The target was cystatin-A-like isoform X1 from the eastern oyster, Crassostrea virginica, a relative of the cystatin protease inhibitors. Its site consisted of an exposed β-strand, a largely nonpolar patch beside it and the surrounding loops.

Target sequence: MSVSPVKPCKVVQKQGSPICMKFYGNSMQGKCVKTRVGGLTELKPADAEILAITIEVKDAVEEKVGKKLETYSPVSYKTQVVAGINYFVKVNVGDEYLHLRIFAPLPCTGNPKELTDLQTGKTAEDEIIYF

Starting design, an 84-residue minibinder: GYHSITATVKNPDVIEDIMKFIAKLRGVEVELIIRYDEKNDTYNLTLEVMPSHGVKLSDKELIKNLFKLYKFFRKRGIKPKIRV

Backbone model:
């Protein structure tokens, strides 16, 4: 198995557009960008990034479930590329699990992450699926 | 790819719009290839529709989703090409 690094294709830039697509490096002959959109990634265990993101929306989660959450522990997540990123996060809240959908806008917008939906009554074994 | 659609657009805002549109589709993901044509200042988009991770879809279902992308472009006055 020797896979040459796939050279990324990039959009040579936009301006004045509400799209804030980051251009990483000088594109090589990179007049071409290739990305996978819409699909959920493979499951990832919770990491520092998702802990910070999930804490950022804790007040919104508590408001939606109507109670204070003494246990609030992200366990795993999947992502979805959109015009930004949707995070689908499994959170242990003690008696049950929640699945959260958190939208992270493109960084250049300056807008905060937003809890956009949640599902209650989940178990540790329930797979994160699109909602 | 087998279930692909191509379109040429002048306004890159269409790219953000179609990414939002794709995110609402169920069971599919789209490989989006964007080629910028400096000579004409246009963007060539190639979109290949495939099942999401762990999802099984028939060719008929993939073609149905491909036509949703076709309609997206047509509503915006863009005439794409479909390849199946």

Every structure and every change in binding described here was predicted, and none was measured.

In the starting model, the binder's second strand ran alongside the target's, with binder V30, L32 and I34 making backbone hydrogen bonds to target V37, T35 and V33. Binder E29 and E31 formed salt bridges with target R36 and K34, respectively, while the binder's first helix covered target V37, V82 and A83. Each mutant was made from the best design so far, the incumbent, and judged against it.

The first mutant, K20N, ranked better and became the incumbent. The lysine, in the binder's first helix, had rested against target A83, whereas the asparagine hydrogen-bonded to that residue's backbone. Even a nonpolar residue offers polar backbone atoms, and a short amide was probably well placed to use them.

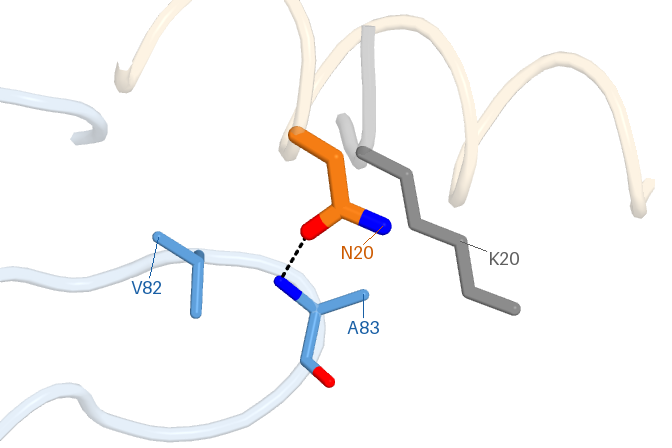
K20N beside target V82 and A83, with the old side chain in gray, the new one in orange and target residues in blue. In every panel, a dashed line is a polar contact in that particular model; a bond that most other predictions lack is treated as absent in the text.

With E16M and Y36F, computed binding went up, and both substitutions were kept. In the helix, E16 had touched target I19 and A83; methionine retained these and reached target F23 and L106, greasy company that suits it better than a carboxylate. On the second strand, Y36 lay against target K14 in this comparison, while phenylalanine only grazed target M28 and K31. The methionine offered the easier explanation, but neither change was tested alone.

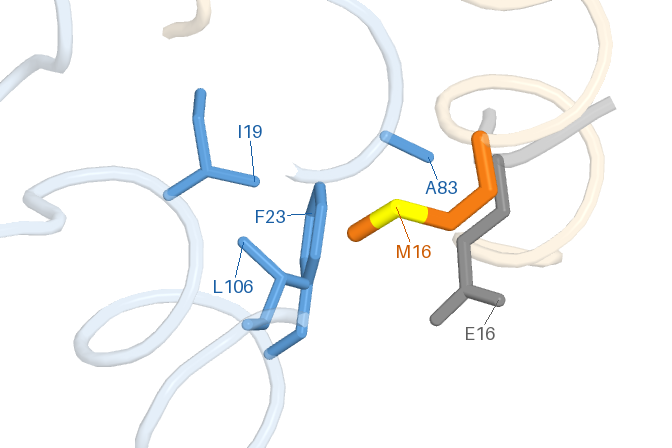
E16M with target I19, F23, A83 and L106.

The mutant carrying E29D and V30R ranked far worse. Binder E29 had contacted target G39 and paired with the charge of target R36, and V30 had bonded to the backbone of target V37. The mutant could not be placed reliably, so its contacts were unknown. A shorter acid may have fallen short of the target's arginine, or the new arginine may have been repelled by it.

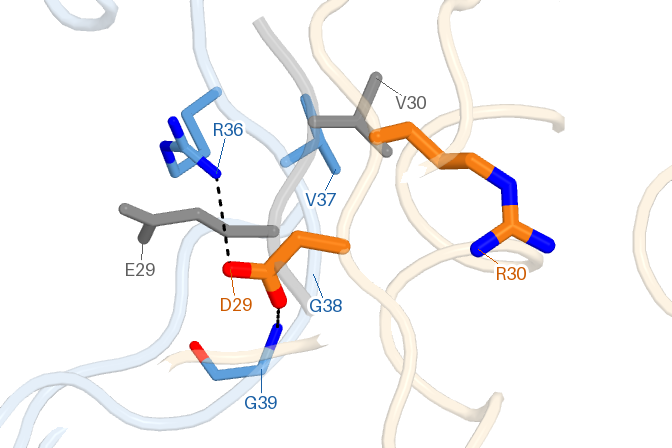
E29D and V30R with target R36, V37, G38 and G39.

Combining L32F, I34Y and E38A sent computed binding down. Both strand positions kept their backbone bonds, and Y34 added contact with target M21 and a hydrogen bond to the backbone of target G16. However, F32 no longer fitted against target T35, the loop residue A38 scarcely reached target Q29, and binder M16 and R26 lost target F23 and Y130, respectively. The bulky rings may have made their new contacts at the expense of the wider fit.

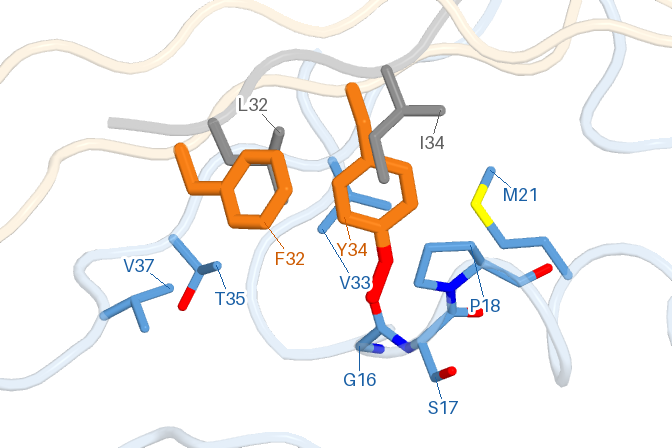
L32F and I34Y with target residues including G16, M21, V33, T35 and V37.

V30I, on its own, ranked worse. The strand's backbone bond to target V37 survived, and binder F36 even gained one to target K31, so the contacts did not explain the decline.

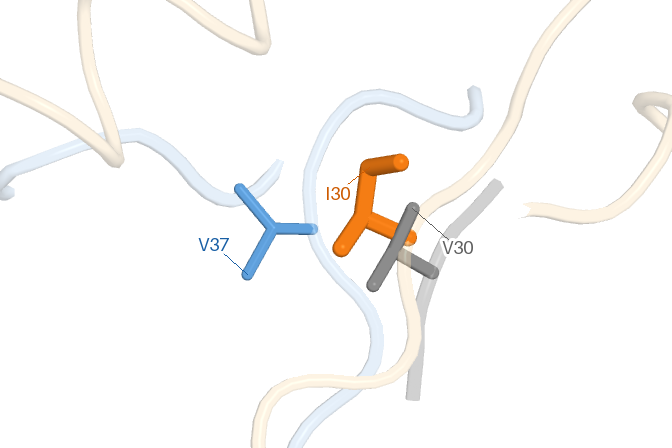
V30I next to target V37.

After E29K, computed binding went down sharply, and no dependable model of the complex emerged. The substitution put a positive charge where the binder's strand had formed a salt bridge with target R36, plausibly turning attraction into repulsion. It also showed that a change at position 29 could upset the prediction without any change at position 30.

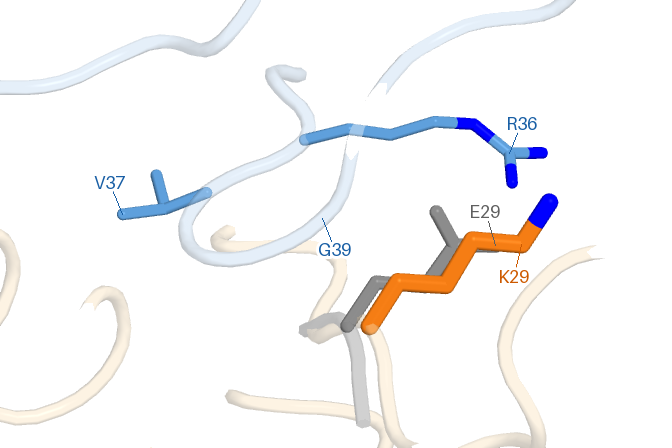
E29K with target R36, V37 and G39.

M19K together with I34A ranked far worse, again leaving the binder's placement uncertain. From the helix, M19 had covered target V37 and V82, a nonpolar surface where burying a charge would be costly. I34 had paired with target V33 through its backbone, which alanine can also do, though it favors strands less. Either substitution, or both, could have been responsible.

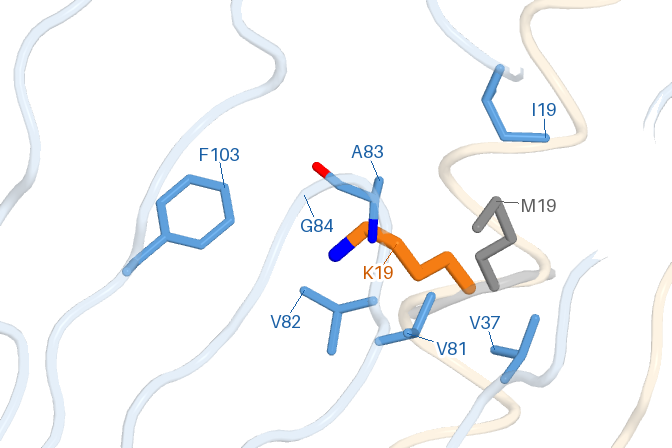
M19K, with the mutant laid onto the earlier design's pose, among target residues including I19, V37, V82 and A83.

The next mutant paired V30I with H53N and ranked worse. Position 30 kept its backbone bond, but the loop asparagine did not maintain the histidine's contact with target E42. Binder M16 also lost target F23, and E29 stopped lying against target R36. Since V30I had already ranked worse alone, the effect of H53N remained unclear.

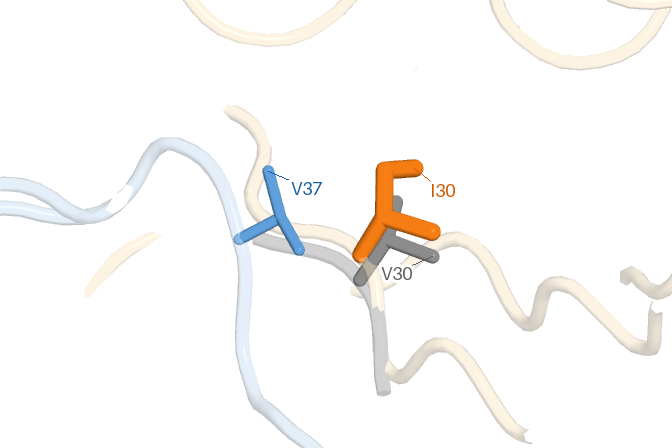
V30I and target V37.

With R26P, M50Q and H53Y, computed binding went up by a large margin, and this mutant became the incumbent. Where H53 had simply leaned on target E42, tyrosine both touched it and hydrogen-bonded to it, a natural role for a long ring tipped with a hydroxyl. The other substitutions reduced contact: loop residue 26 let go of target Y130, and Q50, on the third strand, only brushed target R36, against which the methionine had rested.

The binder also shifted. Its M19 gained target Y24, while its M16 lost target F23, its E38 lost target Q29, and its E31 lost a salt bridge to target R36. The new hydrogen bond, a loop stiffened by proline and the altered seating might all have contributed.

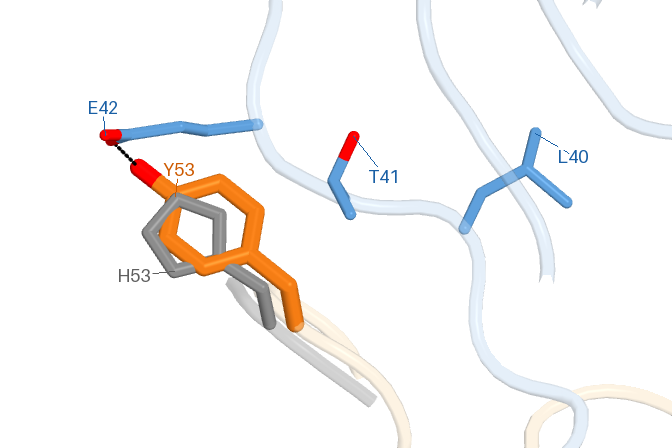
H53Y with target L40, T41 and E42.

N11D, V30A and E31D ranked worse than this new incumbent. Binder position 11 had no lasting contact in either form, and A30 kept the backbone bond to target V37. D31 still touched target K34, but its salt bridge moved from there to target R36. Binder M19 lost target Y24, and E29 lost target G39. Shortening the strand's side chains may have loosened the fit, although no substitution was isolated.

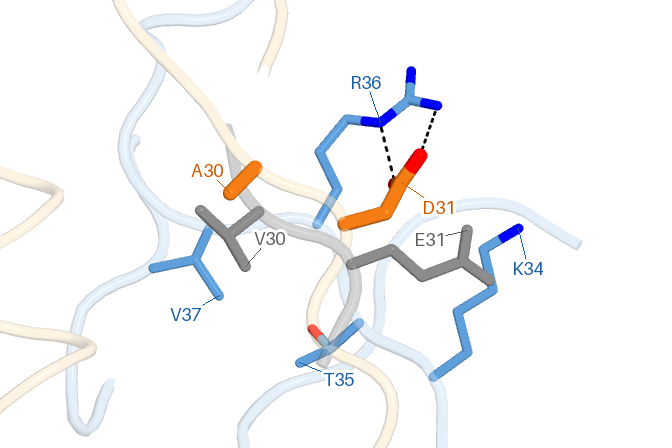
V30A and E31D along target K34, T35, R36 and V37.

Y2H left computed binding essentially unchanged, and the incumbent stayed. Neither side chain at this loop position near the binder's N-terminus engaged the target consistently, which fitted the neutral result.

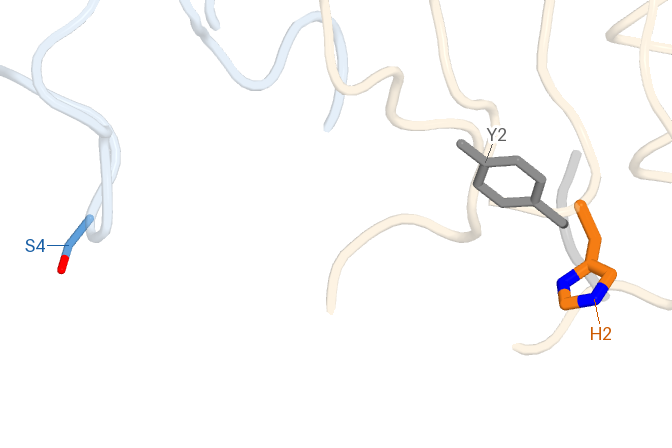
Y2H with target S4.

P26R and I33T together ranked worse. The restored arginine found no stable partner on the target. On the strand, I33 had lain against target K34, whereas threonine only skimmed target C9, C32, V33 and K34. The binder moved, separating its M19 from target Y24 and its E29 from target R36 and G39. Isoleucine may have suited the nonpolar stem of the target's lysine better, but removing the proline could also have mattered.

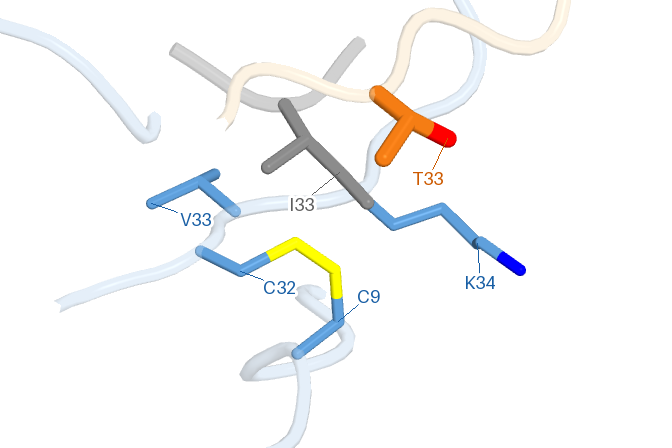
I33T with target C9, C32, V33 and K34.

Computed binding went down with R35Y. This strand arginine had made only glancing contact with target K7, C9 and C32, and tyrosine did likewise with target K31. The binder shifted, however, bringing its I15, M16 and M19 onto target F23 and taking M19 off target Y24. The local contacts explained little, and the new seating may have been less favorable despite the added contacts.

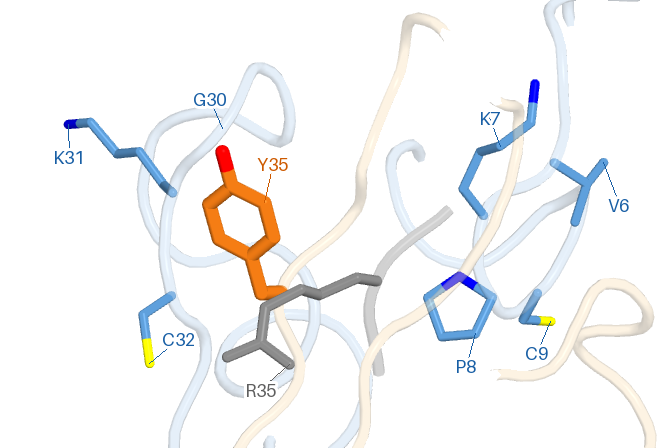
R35Y with target residues including K7, C9, K31 and C32.

A mutant with P26R, E29A and Q50M ranked worse. The reversions restored old contacts, binder R26 with target Y130 and binder M50 with target R36. A29 still touched target R36, but it lost target G39 and offered no negative charge near the arginine, a plausible cost. Y53 was still present, so it was not enough to hold the incumbent's rank against these combined changes.

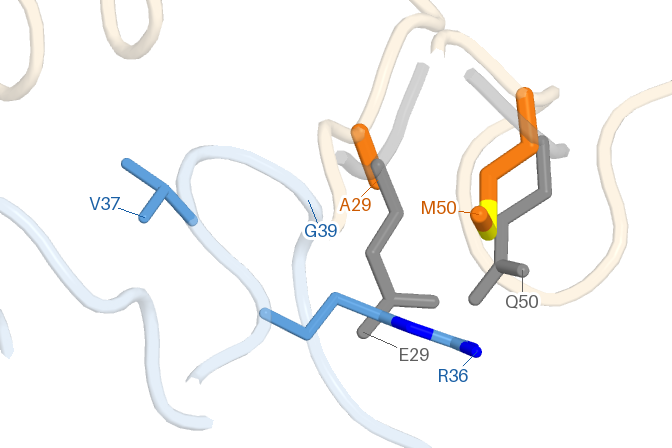
E29A and Q50M with target R36, V37 and G39.

The single substitution L32H ranked far worse. The backbone bond to target T35 persisted, but the side-chain contacts that leucine had made with target T35 and V37 disappeared. Strand pairing apparently needed the support of a well-fitted aliphatic side chain here, which a flat, polar histidine could not supply. The earlier phenylalanine had lost part of the same packing.

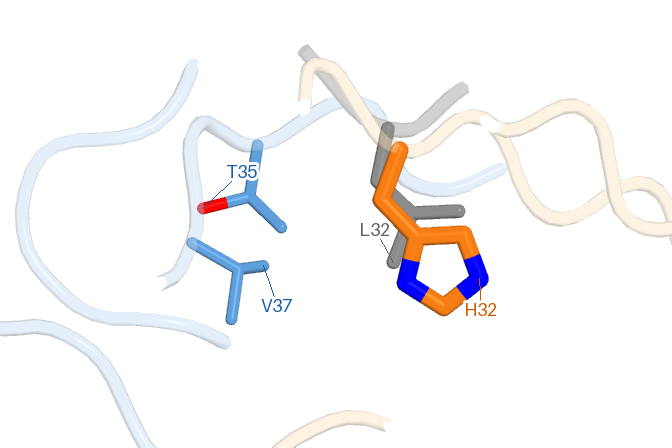
L32H with target T35 and V37.

With R35M, D37R and S52I, computed binding went down steeply. On the strand, M35 settled against target C32, and in a loop I52 settled against target G39, both firmer contacts than before. Binder position 37 remained without a regular partner. The binder shifted, gaining a backbone hydrogen bond from its A23 to target Y130 and contact between its E38 and target Q29. In exchange, binder Y53 lost its hydrogen bond to target E42, M19 lost target Y24, and E29 lost target G39. Those losses may have outweighed the gains, though no single substitution could be blamed.

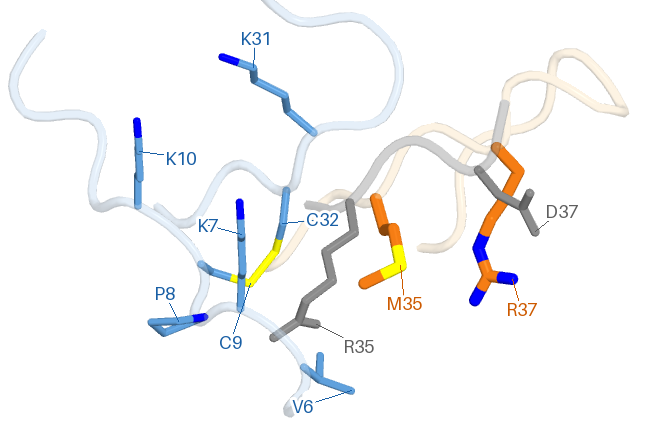
R35M and D37R with target residues including K7, C9, K10, K31 and C32.

The best design overall was therefore the mutant that introduced R26P, M50Q and H53Y on top of K20N, E16M and Y36F. It ranked far better than the start, and its interface was predicted with confidence.

Final sequence: GYHSITATVKNPDVIMDIMNFIAKLPGVEVELIIRFDEKNDTYNLTLEVQPSYGVKLSDKELIKNLFKLYKFFRKRGIKPKIRV

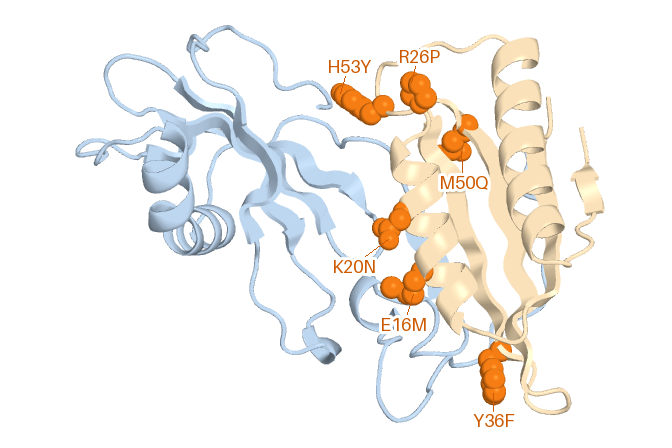
The whole final complex, with the target in pale blue, the binder in pale orange and the side chains that differ from the start as orange spheres.

For this target, the predictions favored a binder strand whose positions 30, 32 and 34 paired with the backbone of target V37, T35 and V33. Single substitutions supported leucine at 32, valine over isoleucine at 30, and an acid rather than a base at 29, beside target R36. Glutamate at 31 and isoleucine at 33, both against target K34, and isoleucine at 34, against target M21, were supported only by combined changes.

In the binder's helix, the predictions favored a short hydrogen-bonding amide at 20 for the backbone of target A83. With less direct evidence, they favored flexible nonpolar methionines at 16 and 19, covering target M21, Y24, V37, V82 and A83. A tyrosine at binder position 53, bonded to target E42, was favored as a set with binder P26 and Q50.

The clearest things to avoid in the binder were a positive charge at 29 and a polar ring at 32, followed by tyrosine at 35 and, tentatively, a charge at 19. Extra contacts were a poor guide by themselves, since several mutants gained them while disturbing the existing fit, and their computed binding went down.